# Binder substitutions against contactin-associated protein-like 3

The target is contactin-associated protein-like 3 isoform X1 from Boreoeutheria, or one domain of it.

Target sequence: MASVAWAVLRVLLLLPTQTWSPVGAGNPPGDCDAPLASALPRSSFSSSSELSSSHGPGFSRLNRRDGAGGWTPLVSNKYQWLQIDLGERMEVTAVATQGGYGSSDWVTSYLLMFSDGGRNWKQYRREESIWGFPGNTNADSVVHYRLQPPFEARFLRFLPLAWNPRGRIGMRIEVYGCAYSKWPLLPV

Starting binder sequence: MRKLSKEERKRLIEKVKERVKEKFPGYKVEPVDTPSDNGNEEATVFVYDEDGYVYLMFVLDLSKDPVEAYVIKFDTGEEEEEYFDL

Here is the predicted structure of the unmutated complex.
Amino acid sequence: MASVAWAVLRVLLLLPTQTWSPVGAGNPPGDCDAPLASALPRSSFSSSSELSSSHGPGFSRLNRRDGAGGWTPLVSNKYQWLQIDLGERMEVTAVATQGGYGSSDWVTSYLLMFSDGGRNWKQYRREESIWGFPGNTNADSVVHYRLQPPFEARFLRFLPLAWNPRGRIGMRIEVYGCAYSKWPLLPV
Amino acid sequence: MRKLSKEERKRLIEKVKERVKEKFPGYKVEPVDTPSDNGNEEATVFVYDEDGYVYLMFVLDLSKDPVEAYVIKFDTGEEEEEYFDL
């Protein structure tokens, strides 16, 4: 279960003195901060709707500019969502967002939801309250949040709560984490 | 479409919450506890089952009388339009 980010980085570079270190295996504390979404196929992304075929969820990877430069739903309202299937249950430790490249479309706040089966969803909470993340203030800056607490899940949904009043929902995302660790607990 | 004072907004959300609780006894009903976003008069109410999973999401337009709601079933994505005469 080596990090996919490891493999991608290695192909083009001189081996920069680093060796891959698994999280928590008697090493110094691992970061558990690998980008999980950038390695996934377009079929891992879905959404409630899309404005056009160029605004679909498959164009919502962070720092990408293809298509219309991000996901925009058919209608900008509070019941739209962008979903990512991580393929397996992962430890999720951070999220990041951008708006739509070259646009006036960006989300200014959002909720985060997660699921193991894609049907039953929980809200991300801090101190037992639904947590609304402050989002973007422009189309291109990356806004990043470490999750406190982190969670384990396979599916995530980003639910826009607010967006640029002179534009639409526009979203690119990354999810950070690592393979679900087993050494703190016995798996069943 | 009218703006609402903080007190009017809170009152309307509580009335909707109580009406939703009557329809779904045994479910937890939780408004999103945030101020008005974008300066619009919208609000969100979640309905959770006893295991803490989201069952329904109500997106309310509080600027309308009766209050308009879109109701989303979280497992299917099915949508319905509802009205609350408060």

All structures and binding effects described here come from computation, and none has been tested in an experiment.

## The first two strands and the loop that follows

What happens with F46A, in the binder's second strand?

The modelled interaction gets much weaker. In the starting design, F46 rests against the target's L111 and Q123, whereas the alanine variant cannot be placed reliably on the target. The ring probably fills space that a methyl group leaves empty. The starting design remains the template, the best design so far, on which each new one is built and judged.

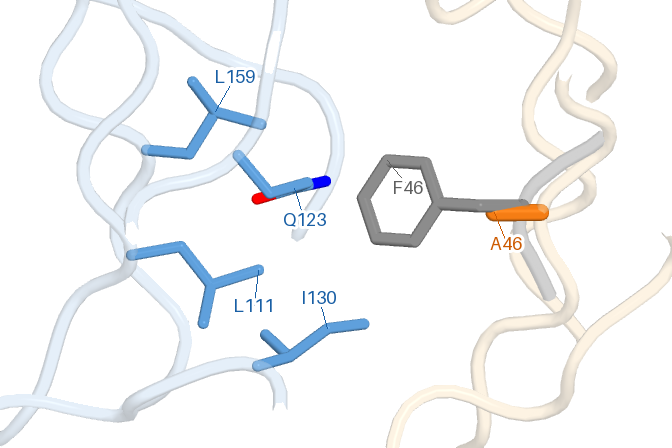
F46A laid onto the earlier pose, with the old side chain gray, the new one orange and target residues L111, Q123, I130 and L159 blue. Dashes in these pictures mark polar contacts in a single prediction; the text counts only contacts that most of the models share.

How does V32L in the first strand affect binding?

It is predicted to improve binding. Valine only grazes the target's L111, while leucine settles against both L111 and I130, suggesting that the extra carbon helps it reach this hydrophobic patch. Binder V54 also gains contact with target Q123. V32L joins the template.

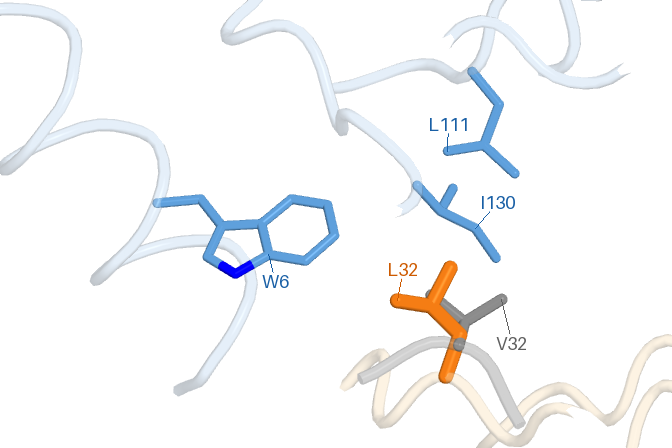
V32L beside target residues W6, L111 and I130.

What does the loop substitution Y53D do?

Predicted binding is about the same. Tyrosine lies along the target's N120, W121 and K122. Aspartate keeps N120, loses W121 and forms a salt bridge with K122, so charge attraction may make up for the missing ring. The template keeps Y53.

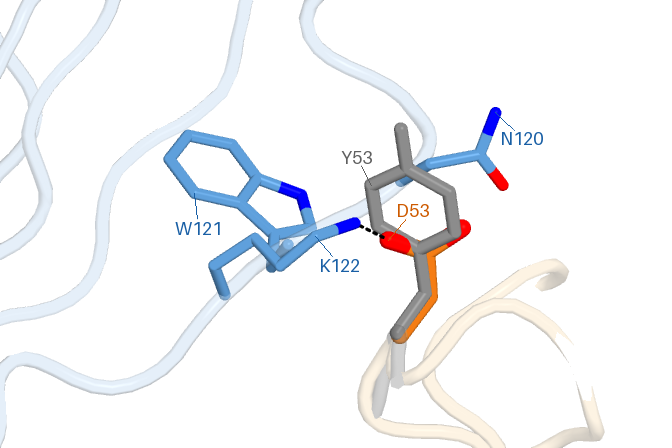
Y53D beside target residues N120, W121 and K122.

## The fifth strand and the loops

What comes of pairing D75K in a loop with E79I in the fifth strand?

The modelled interaction gets stronger, and both substitutions enter the template. E79 has no stable contact in the previous template, but isoleucine lays a nonpolar surface against the target's Y79. Position 75 goes from brushing target R119 to having no steady partner. The contacts point toward E79I, though this design does not separate the two.

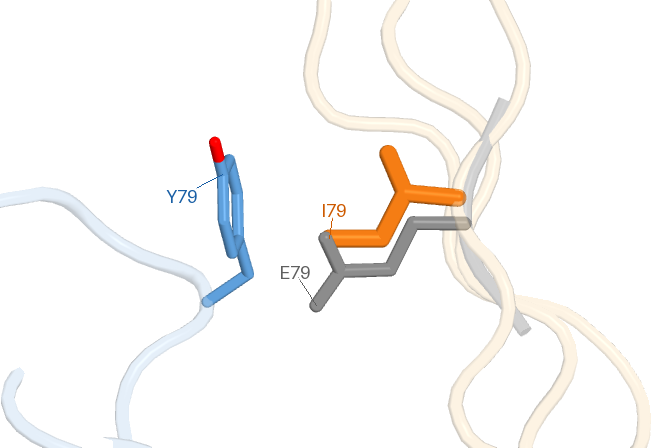
E79I beside target Y79.

How does a design with two loop substitutions, S36E and Y53L, fare?

The pair is predicted to impair binding and is dropped. E36 forms a salt bridge with target K78, which serine hardly reaches, while L53 keeps the target's N120 and K122 but loses W121. Losing the aromatic surface without a compensating charge may outweigh the bridge and several contacts gained elsewhere, but either substitution could be responsible.

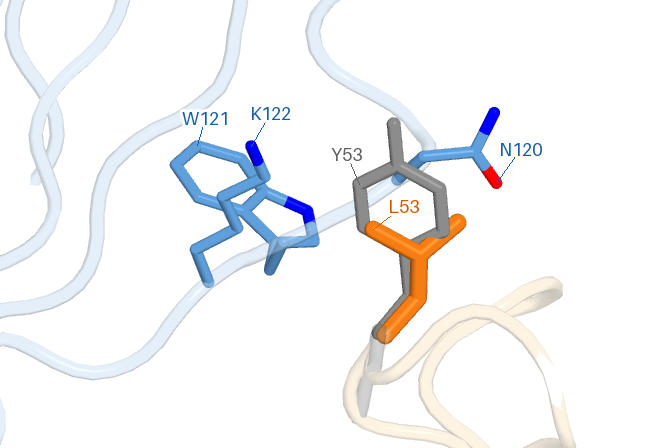
Y53L with target residues N120, W121 and K122.

## The sheet face and the loop after the first strand

What is the effect of E30D in the first strand with V59L in the third?

The modelled interaction becomes far weaker, so neither is kept. The shorter D30 retains the salt bridge to target R125 but no longer reaches I130. L59 meets the target's K78 and Y79 as valine does, yet binder I79 loses its contact with Y79. Lost packing at either site could contribute.

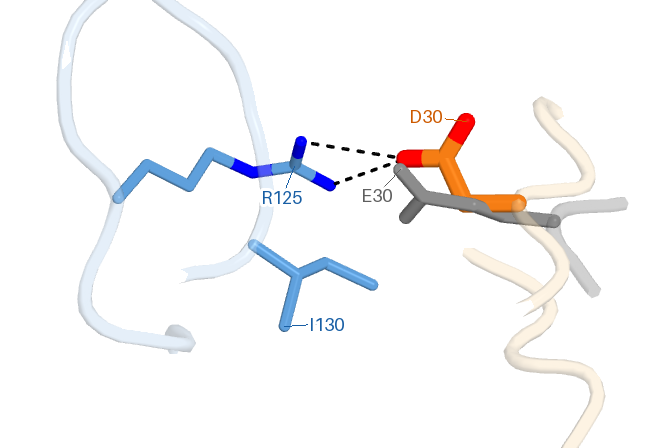
E30D beside target residues R125 and I130.

Does the loop substitution D37A change anything?

Predicted binding holds steady, and the template keeps D37. Aspartate just brushes the target's P165, whereas alanine sits against A162. The negative charge seems to contribute little here.

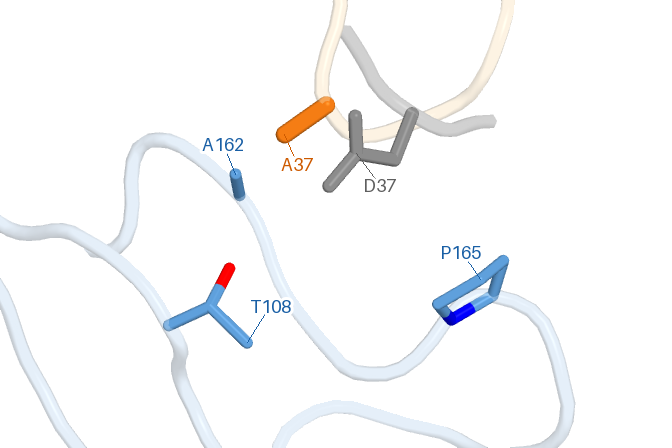
D37A near target residues T108, A162 and P165.

What about K28R with Y48Q, in the first and second strands?

This design is predicted to impair binding and is set aside. Position 28 still holds a positive charge near target R125. Glutamine preserves the hydrogen bonds of Y48 to the target's Q123 and R125 but loses its packing against Q123, and binder F46 loses target M113. The tyrosine ring may therefore matter beyond its hydrogen bonds.

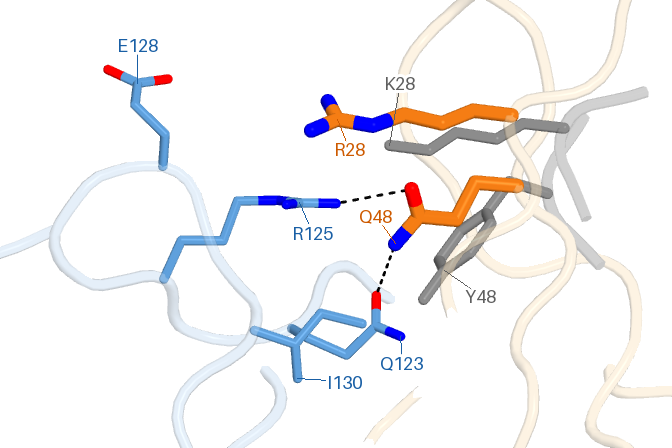
Y48Q and K28R with target residues Q123, R125, E128 and I130.

How do Y70K in the fourth strand and F74I in the next loop act together?

They are predicted to improve binding, and both pass into the template. Lysine lies against target Y79 as tyrosine does, presumably through its hydrocarbon stem. I74 keeps the target's W121 but gives up M113, while binder M57 gains contact with Y79. The sheet may settle more comfortably, although the contacts do not clearly explain the gain.

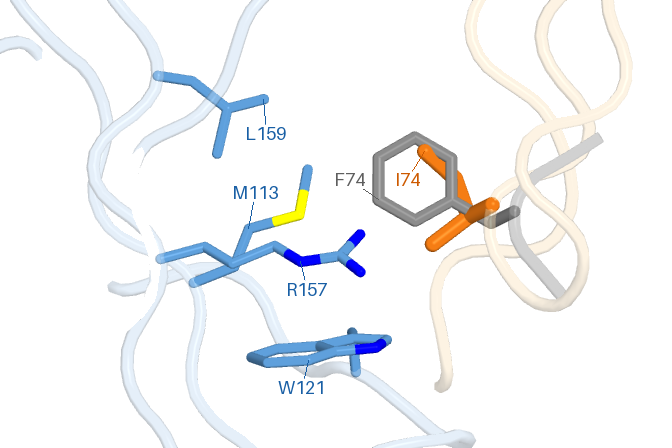
F74I among target residues M113, W121, R157 and L159.

## The loops and the rim of the interface

What follows from combining the loop substitutions T34D and Y53Q?

The modelled interaction gets much weaker, and the template stands. T34 normally hydrogen bonds to target K78 and rests against L161, while Y53 covers the target's N120 to K122. The variant has no dependable binding arrangement, so its contacts are unknown. A charge beside hydrophobic L161, the loss of the ring, or both could be the cause.

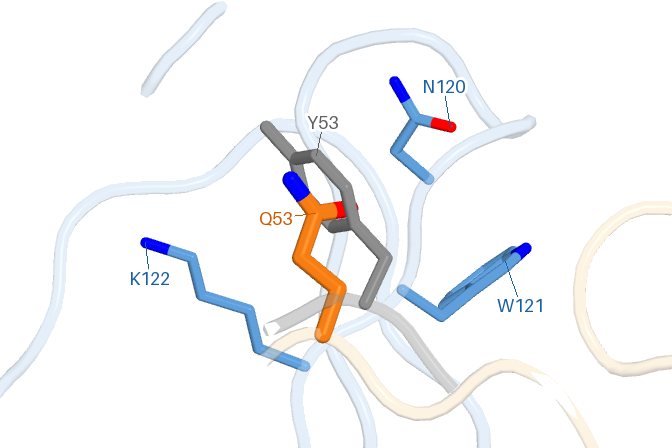
Y53Q with target residues N120, W121 and K122.

How does the binder respond to D37S?

The modelled interaction is essentially unchanged, so D37 stays. Serine touches the target's W163 where aspartate touches P165, and binder P35 gains a backbone hydrogen bond to target K78. This loop appears able to exchange partners at little cost or benefit.

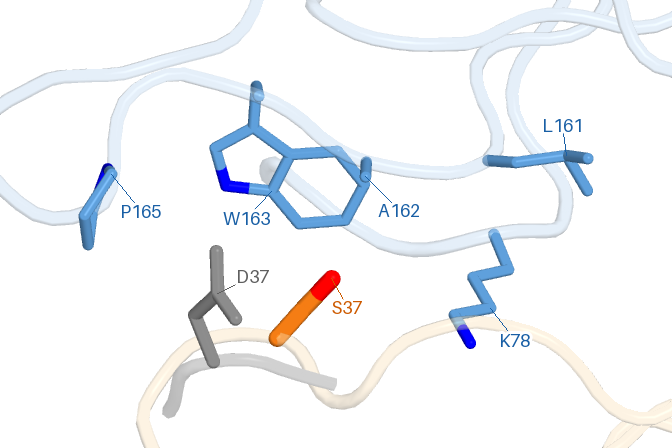
D37S near target residues K78, L161, A162, W163 and P165.

What if two strand lysines become arginines, through K28R and K70R?

Predicted binding stays level, and the template retains both lysines. R28 still sits near the like charge of target R125, and R70 still lies against Y79. Binder T34 and S36 gain contacts while D37 and M57 lose some, shifts that may offset one another.

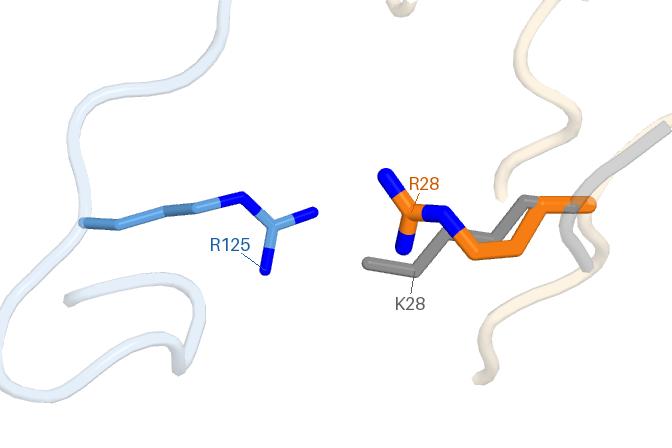
K28R beside target R125.

What does restoring the original loop residue with K75D do?

It makes little difference to the modelled interaction, and K75 is retained. Aspartate turns a like-charge encounter with target R119 into a salt bridge, but such bridges often yield little when exposed to water. The result also supports E79I as the likelier source of the earlier gain with D75K.

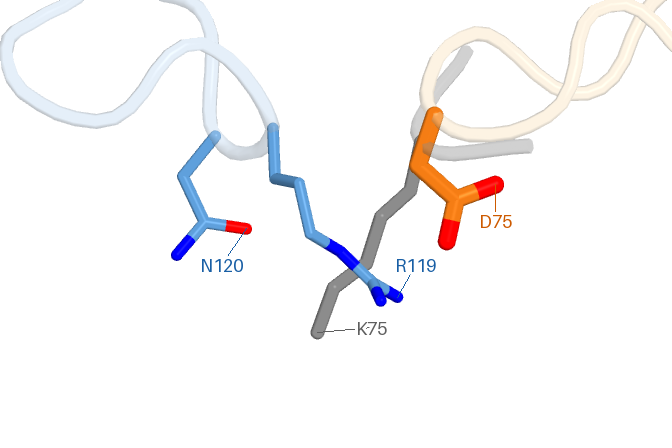
K75D beside target residues R119 and N120.

How do D37F and K75Q, in separate loops, compare with the template?

Binding is predicted to be similar, and neither is adopted. F37 meets the target's S109 and A162 in place of P165. Q75 removes the like charge, leans on target R119 and hydrogen bonds to N120. Binder M57 and V59 both lose target Y79, which may cancel any benefit.

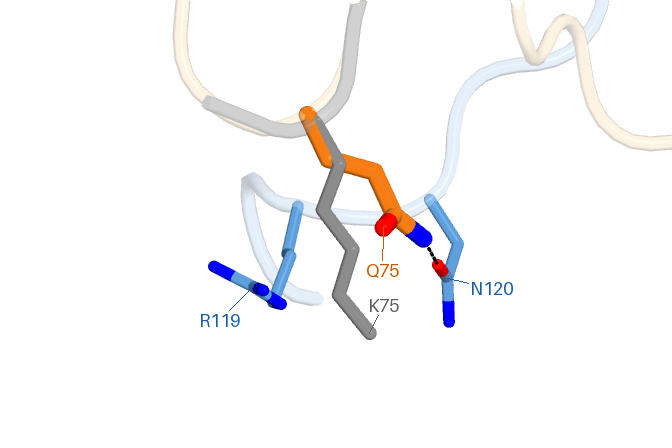
K75Q beside target residues R119 and N120.

## The central patch and its flanking loops

What does adding a hydroxyl in the second strand, with F46Y, do?

The modelled interaction is about as strong as before, and F46 stays. Phenylalanine contacts the target's L111, M113, Q123 and I130, while tyrosine keeps Q123 and I130. Set beside F46A, this suggests that a large ring matters more than its exact neighbors.

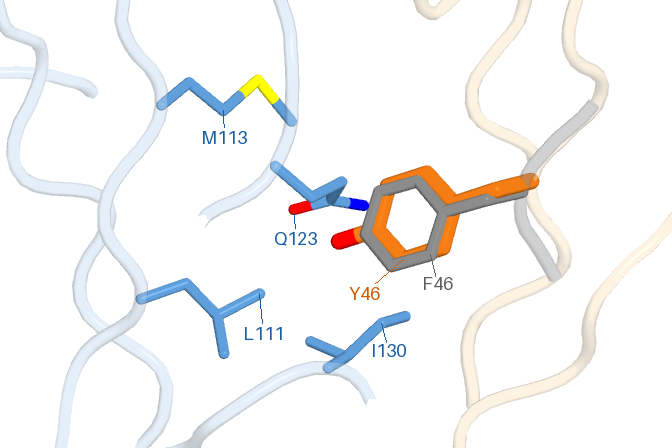
F46Y among target residues L111, M113, Q123 and I130.

What happens when T34V accompanies K75D?

No clear change in binding is predicted, and the template is kept. Valine gives up threonine's hydrogen bonds to target K78 and its contact with L161, resting against G132 instead. D75 only skims target R119. Those hydrogen bonds thus appear dispensable, so their loss alone is unlikely to explain the design containing T34D.

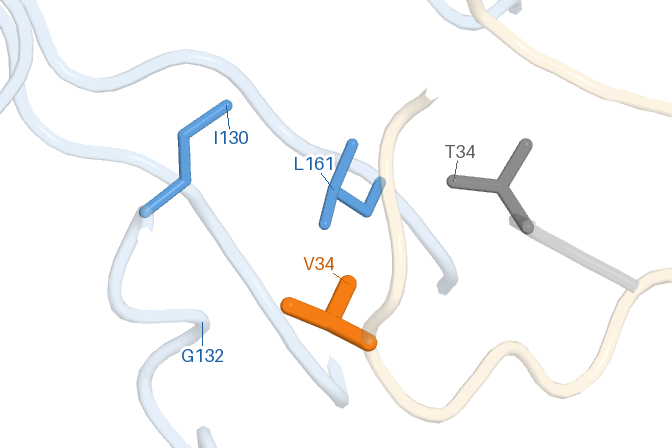
T34V near target residues I130, G132 and L161, with the old binder laid onto the new pose.

How does the loop substitution I74N turn out?

The modelled interaction gets weaker, so I74 remains. Isoleucine presses against the target's W121, whereas asparagine makes only glancing contact with R119, W121 and R157. A small polar amide is probably a poor partner for the broad tryptophan ring.

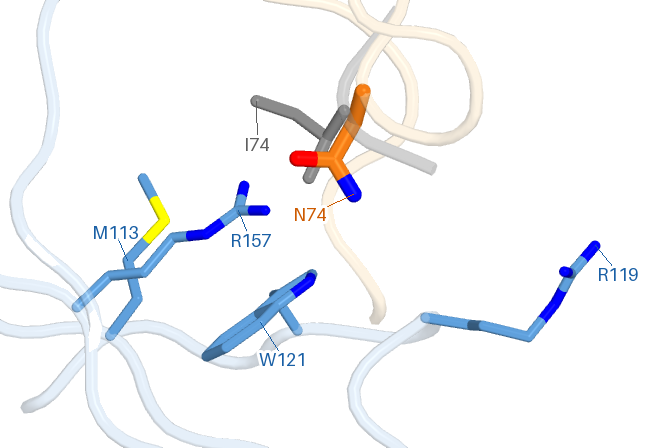
I74N among target residues M113, R119, W121 and R157.

What results from Y53D together with I74M?

Predicted binding is comparable, and neither substitution is carried forward. D53 again trades contact with target W121 for a salt bridge to K122. Methionine keeps position 74 against W121 and also reaches target M113, consistent with a site that accepts several hydrophobic shapes.

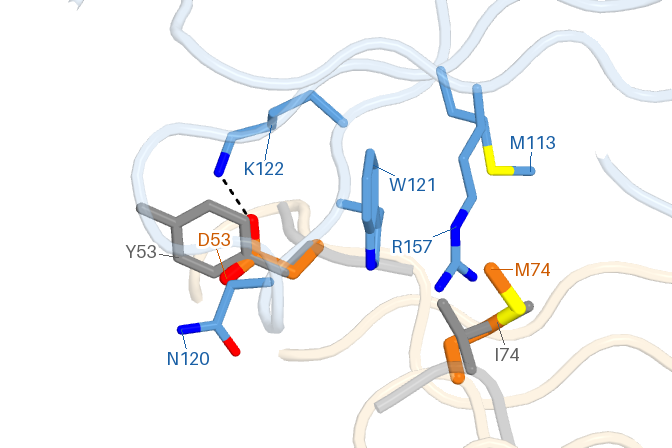
Y53D and I74M with target residues M113, N120, W121, K122 and R157.

## The whole interface

The best design overall carries V32L, Y70K, F74I, D75K and E79I. Its interface is modelled with confidence, and its predicted binding is far stronger than that of the starting design.

Best binder sequence: MRKLSKEERKRLIEKVKERVKEKFPGYKVEPLDTPSDNGNEEATVFVYDEDGYVYLMFVLDLSKDPVEAKVIKIKTGEIEEEYFDL

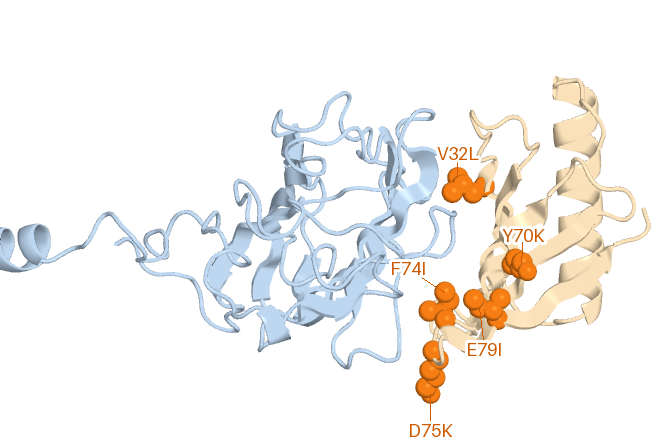
The final complex, with the target pale blue, the binder pale orange and side chains that differ from the start as orange spheres.

What does this target want from a binder?

The predictions favor a sheet that covers the target's exposed nonpolar and aromatic side chains. On the binder, that means an aromatic ring at 46 and leucine at 32 for the patch around target L111, a hydrophobic residue at 74 for W121, and probably isoleucine at 79 for Y79. Binder M57, V59, K70 and I72 also gather around that tyrosine.

Polar contacts border this packing. Binder E30 pairs with target R125, binder Y48 hydrogen bonds to target Q123 and R125, and the backbone of binder V54 bonds to that of target W121. Binder position 53 accepts tyrosine or an aspartate that pairs with target K122, while 37 and 75 tolerate varied side chains.

The predictions disfavor alanine at 46 and asparagine at 74. They also disfavor E30D with V59L, T34D with Y53Q, S36E with Y53L, and K28R with Y48Q, although these are judged only as pairs. Overall, they favor preserving close nonpolar packing over adding salt bridges at the rim.